The nanobody covered a helical face of a WXG100 family type VII secretion target from Micromonosporaceae, a surface of acidic and basic side chains with an exposed tyrosine among them. All structures and binding outcomes here were computed, not measured.

Target: MGDFNYNSPQVIRAATDAIRKESKKWYRLSDRMERIHQTTSSLTLELTAFMVVDPATGQIGAADLKSAYEQVHDKLTMLFKQATTEFELFGDALRRAADAYERSDANSAINLNEIWTGK

Starting nanobody: QVQLQESGGGLVQPGGSLRLSCAASGSISNIYFMGWYRQAPGKQREQVATIAKTGTINYADSVKGRFTISRDNAKNTVYLQMNSLKPEDTAVYYCNADLTDEDDDFIDSWGQGTQVTVSS

Numbering runs sequentially along each chain, not by an antibody scheme.

The first variant combined T50M in CDR2 with F106Y in CDR3. Thr50 had grazed target Asp99, and Phe106 had rested against target Lys24, Tyr27 and Arg28. Bearing these substitutions, the binder was predicted to bind less strongly than the start. It could not be placed reliably. Both side chains grew, so crowding was possible at either site.

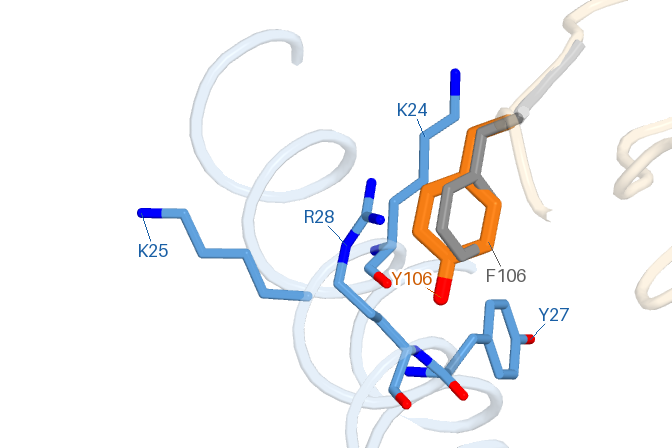
F106Y laid onto the earlier pose near target Lys24, Lys25, Tyr27 and Arg28, with the old side chain gray, the new one orange and the target's residues blue. These views use one predicted model apiece and draw its polar contacts as dashes; the text follows the consensus of the predictions, so the two can differ.

K53E reversed the charge of CDR2's Lys53, which had formed a salt bridge with target Glu88. Predicted affinity was compromised. No dependable pose emerged, probably because an attracting pair had become two repelling carboxylates.

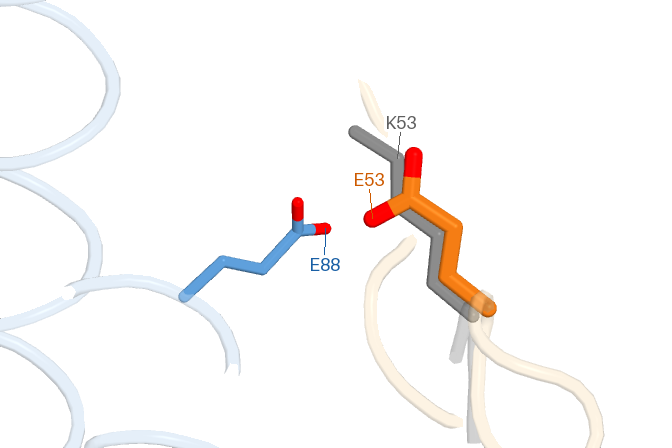
K53E laid onto the earlier pose beside target Glu88.

F33D replaced the CDR1 ring that lay against target Asp92 and Arg95. Modelled binding went down, and the placement became uncertain. Aspartate might have paired with the arginine, but it likely sacrificed the ring's broad contact and brought a negative charge near target Asp92.

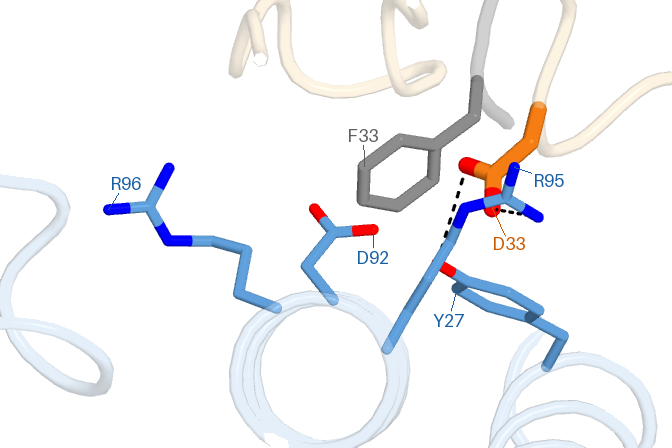
F33D with target Tyr27, Asp92, Arg95 and Arg96.

F33E put a longer acid in place of the same ring. With it, the binder was again expected to bind less strongly. The pose remained unresolved, suggesting that extra reach could not make up for the aromatic surface.

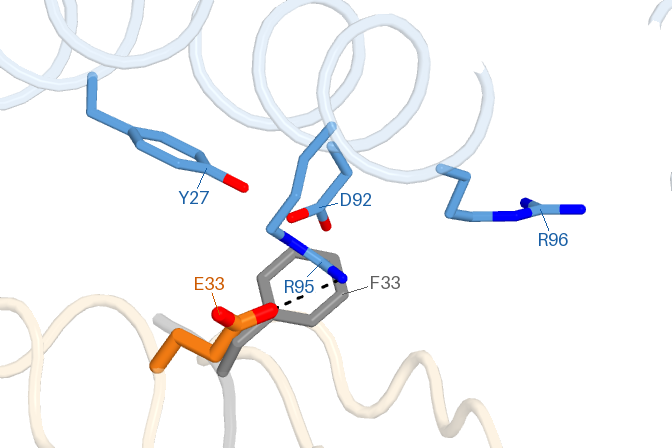
F33E with target Tyr27, Asp92, Arg95 and Arg96.

K53R and F106V altered the binder's salt bridge to target Glu88 and its contact with target Lys24, Tyr27 and Arg28. Computed affinity for the pair improved, making this the best design so far. Arg53 kept the bridge, and the smaller Val106 reached the same three residues. Binder Tyr32 gained a hydrogen bond to the backbone of target Tyr27 and a contact with Glu88, while binder Asp98 met Tyr27. The loops may have settled more closely, though neither mutation could be credited alone.

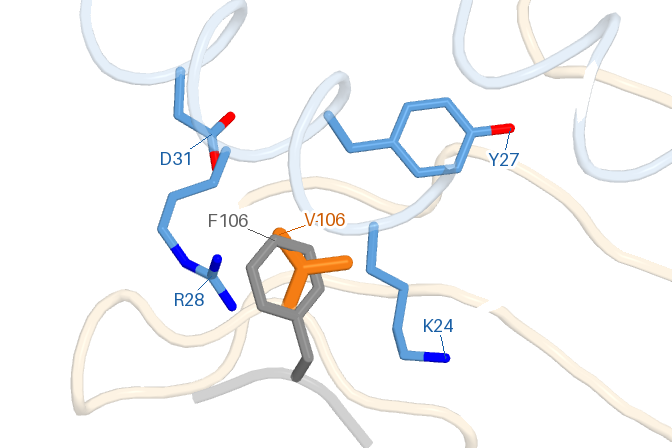
F106V with target Lys24, Tyr27, Arg28 and Asp31.

On that background came N30K in CDR1, with T54I and N58D in CDR2. Asn30 had hydrogen-bonded to target Asp31. Thr54 had touched target Glu88 and Leu89 and hydrogen-bonded to Asp92, and Asn58 had brushed target Arg96. Predicted binding went up, and all three were carried forward. Asp58 formed a salt bridge with Arg96, Ile54 kept the Glu88 and Leu89 contacts without the hydrogen bond, and Lys30 only skimmed Asp31. The new charge pair and a greasier neighbor for the leucine were plausible contributors, but were not tested separately.

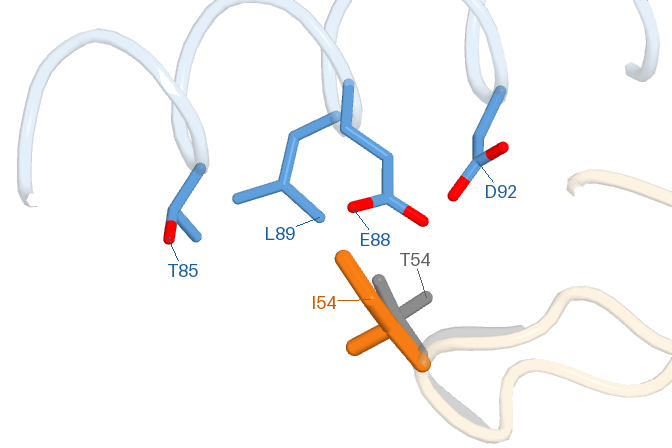
T54I with target Thr85, Glu88, Leu89 and Asp92.

Y32I and N96W came next. In CDR1, Tyr32 had contacted target Tyr27, Asp31 and Glu88, with hydrogen bonds to the first two. In CDR3, Asn96 had hydrogen-bonded to target Arg95. Bearing both substitutions, the binder was predicted to bind far less strongly than the best design so far. The pose shifted: Ile32 lay against target Lys24 and Tyr27, Trp96 leaned on Arg95, and framework Tyr37 lost its hydrogen bonds to target Arg95 and Asp99. Either the lost tyrosine or the bulky tryptophan could have unseated the binder.

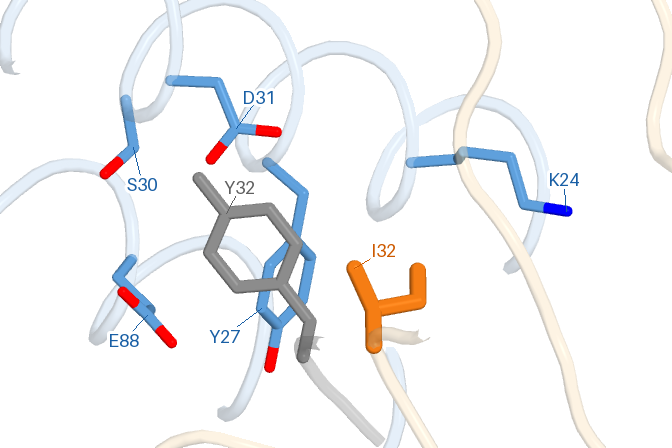
Y32I with target Lys24, Tyr27, Ser30, Asp31 and Glu88.

D98G removed a CDR3 side chain that had touched target Tyr27 and formed a salt bridge with Arg95. Modelled affinity improved, and this became the best design so far. Gly98 made no lasting contact, and binder Tyr37 and Asn96 lost their hydrogen bonds to Arg95. Binder Phe33, however, traded target Arg96 for Tyr27. Removing the aspartate may have let the two rings meet and spared the cost of stripping water from a charge.

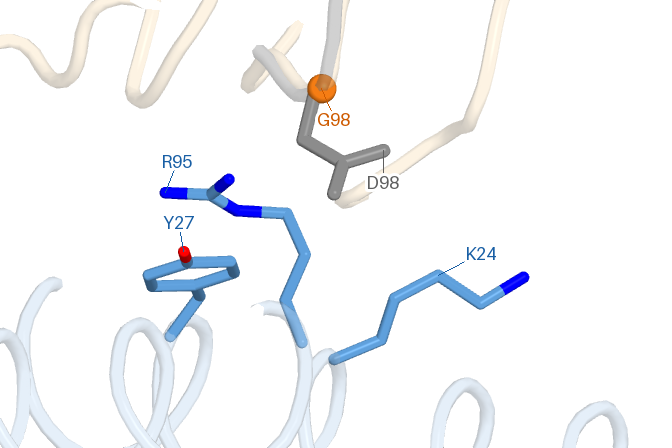
D98G with target Lys24, Tyr27 and Arg95.

Y59F took the hydroxyl from a CDR2 tyrosine that had only grazed target Arg103. Expected binding stayed about level, and the mutation was not kept. Phe59 made no persistent contact, so the hydroxyl had probably contributed little.

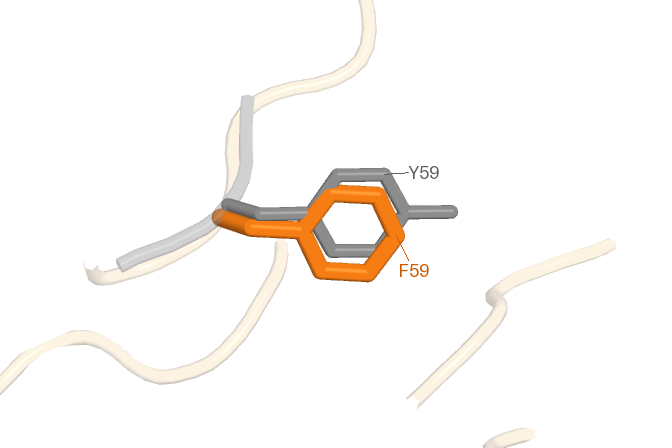
Y59F, with no target residue close enough to be drawn.

R53M put a neutral chain in place of the arginine bridging to target Glu88. With methionine, the binder was predicted to bind less strongly. Met53 hardly reached Glu88, and although binder Lys30 picked up a bridge to it, binder Tyr32 and Thr100 lost their hydrogen bonds to target Asp31. Together with K53E, this suggested that position 53 needed a positive charge.

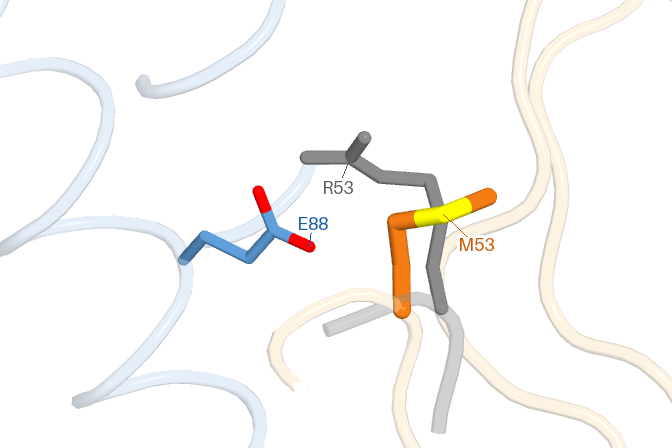
R53M with target Glu88.

T56R changed a CDR2 threonine resting against target Arg96. Computed affinity was essentially unaltered, so Thr56 stayed. Arg56 kept the contact but brought like charges together, and any added surface may have been offset by repulsion.

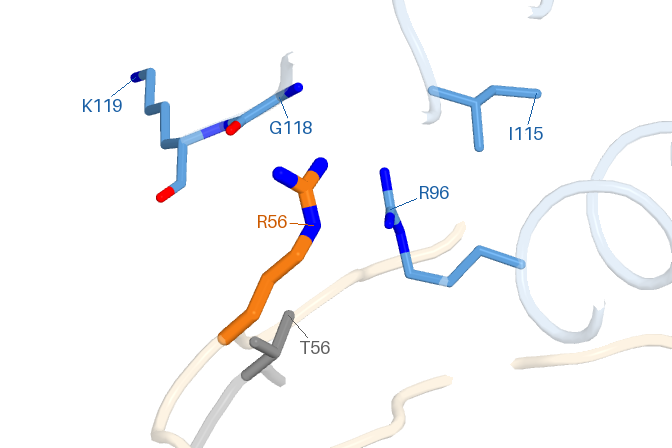
T56R with target Arg96, Ile115, Gly118 and Lys119.

F33Y added a hydroxyl to the binder ring that now lay against target Tyr27 and Arg95. Predicted binding stayed put, and Phe33 was retained. Tyr33 touched the same two residues, which suggested that the ring was what mattered.

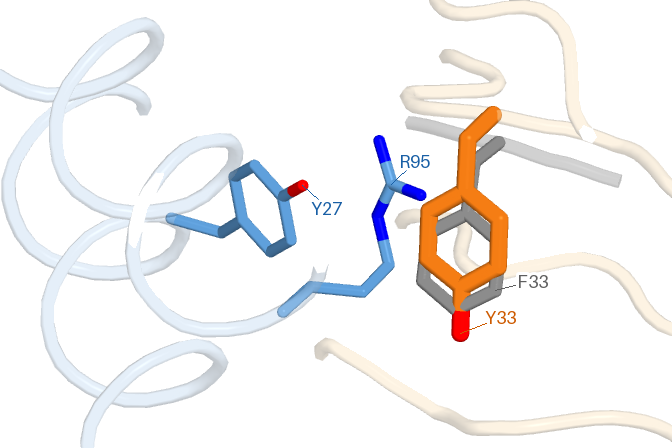
F33Y with target Tyr27 and Arg95.

F33E then returned on the current background, replacing that ring beside target Tyr27 and Arg95. Bearing the acid, the binder was expected to bind far less strongly. It had no trustworthy placement, consistent with a need for aromatic surface here.

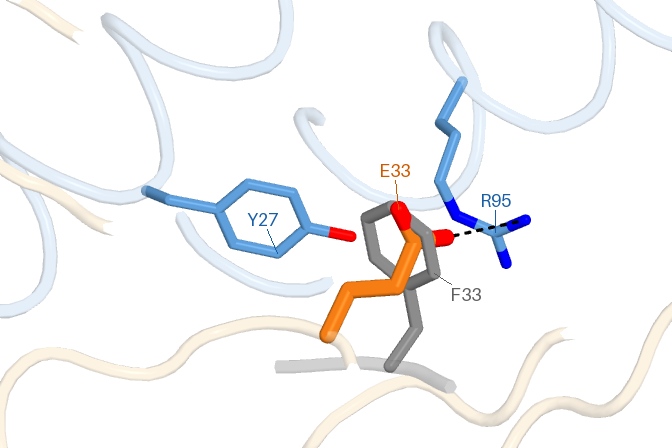
F33E with target Tyr27 and Arg95.

Y32D, R53N and D58G together replaced the tyrosine touching target Tyr27, Asp31 and Glu88 and the residues bridging to target Glu88 and Arg96. Modelled affinity was severely compromised, and no pose could be settled on. Losing two salt bridges and a ring while adding an acid near target acids could explain this, though the share of each was unknown.

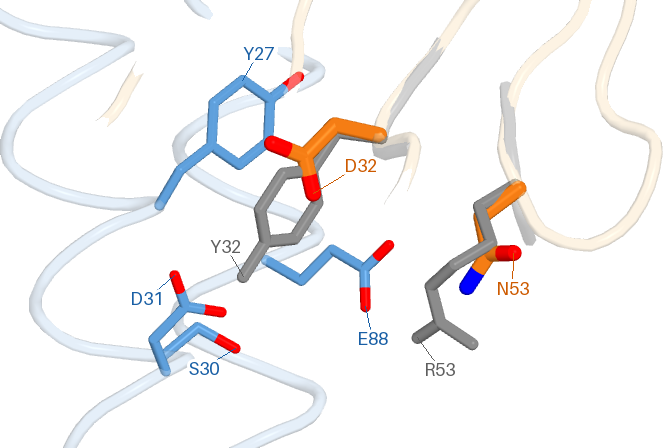
Y32D and R53N laid onto the earlier pose near target Tyr27, Ser30, Asp31 and Glu88.

Y32R, T50I and V106I changed that same tyrosine, a threonine lightly touching target Arg95 and Asp99, and the valine against target Lys24, Tyr27 and Arg28. Computed binding went down. Arg32 kept the backbone hydrogen bond and formed salt bridges with target Asp31 and Glu88, but Ile106 reached only Lys24 and Ile50 merely brushed Arg95. Binder Phe33 lost target Tyr27, and framework Tyr37 and Gln47 no longer pressed against target Asp99. The new charge pairs apparently did not repay the looser fit.

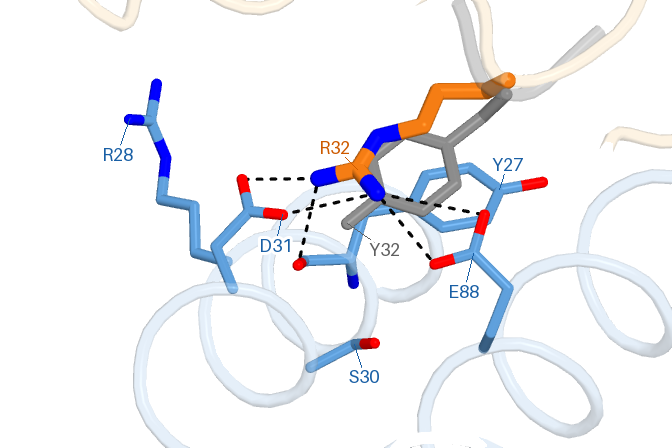
Y32R with target Tyr27, Arg28, Ser30, Asp31 and Glu88.

R53K and D108S altered the salt bridges from CDR2 to target Glu88 and from CDR3 to target Lys24. With both, the binder was predicted to bind with about unchanged strength, and neither was kept. Lys53 preserved its bridge, whereas Ser108 scarcely reached Lys24. Unless the effects cancelled, either base served at 53 and the Lys24 bridge mattered little.

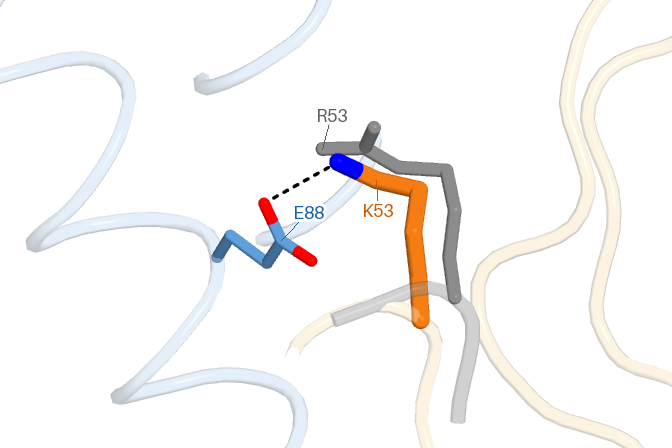
R53K with target Glu88.

The best design overall carried N30K, K53R, T54I, N58D, D98G and F106V. It was predicted to bind far better than the start, with a confidently modelled interface in which binder Lys30 formed salt bridges with target Asp31 and Glu34.

Final nanobody: QVQLQESGGGLVQPGGSLRLSCAASGSISKIYFMGWYRQAPGKQREQVATIARIGTIDYADSVKGRFTISRDNAKNTVYLQMNSLKPEDTAVYYCNAGLTDEDDDVIDSWGQGTQVTVSS

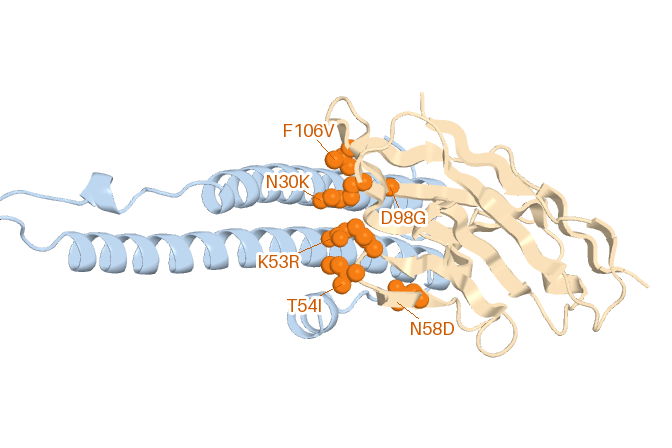
The whole final complex, with the target pale blue, the binder pale orange and the side chains that differ from the start as orange spheres.

The predictions favor a binder with an aromatic ring at 33 against target Tyr27 and Arg95, a positive side chain at 53 for target Glu88, and glycine rather than aspartate at 98. On evidence from combined mutations only, they also favor keeping Tyr32 by target Tyr27 and Asp31, with lysine at 30 near target acids, isoleucine at 54 by target Leu89, aspartate at 58 for target Arg96, and a compact valine at 106. Binder positions 56 and 59 appear tolerant. The changes to avoid are acids at 33 or 53, a neutral residue at 53, and added salt bridges that come at the expense of close fit around target Tyr27.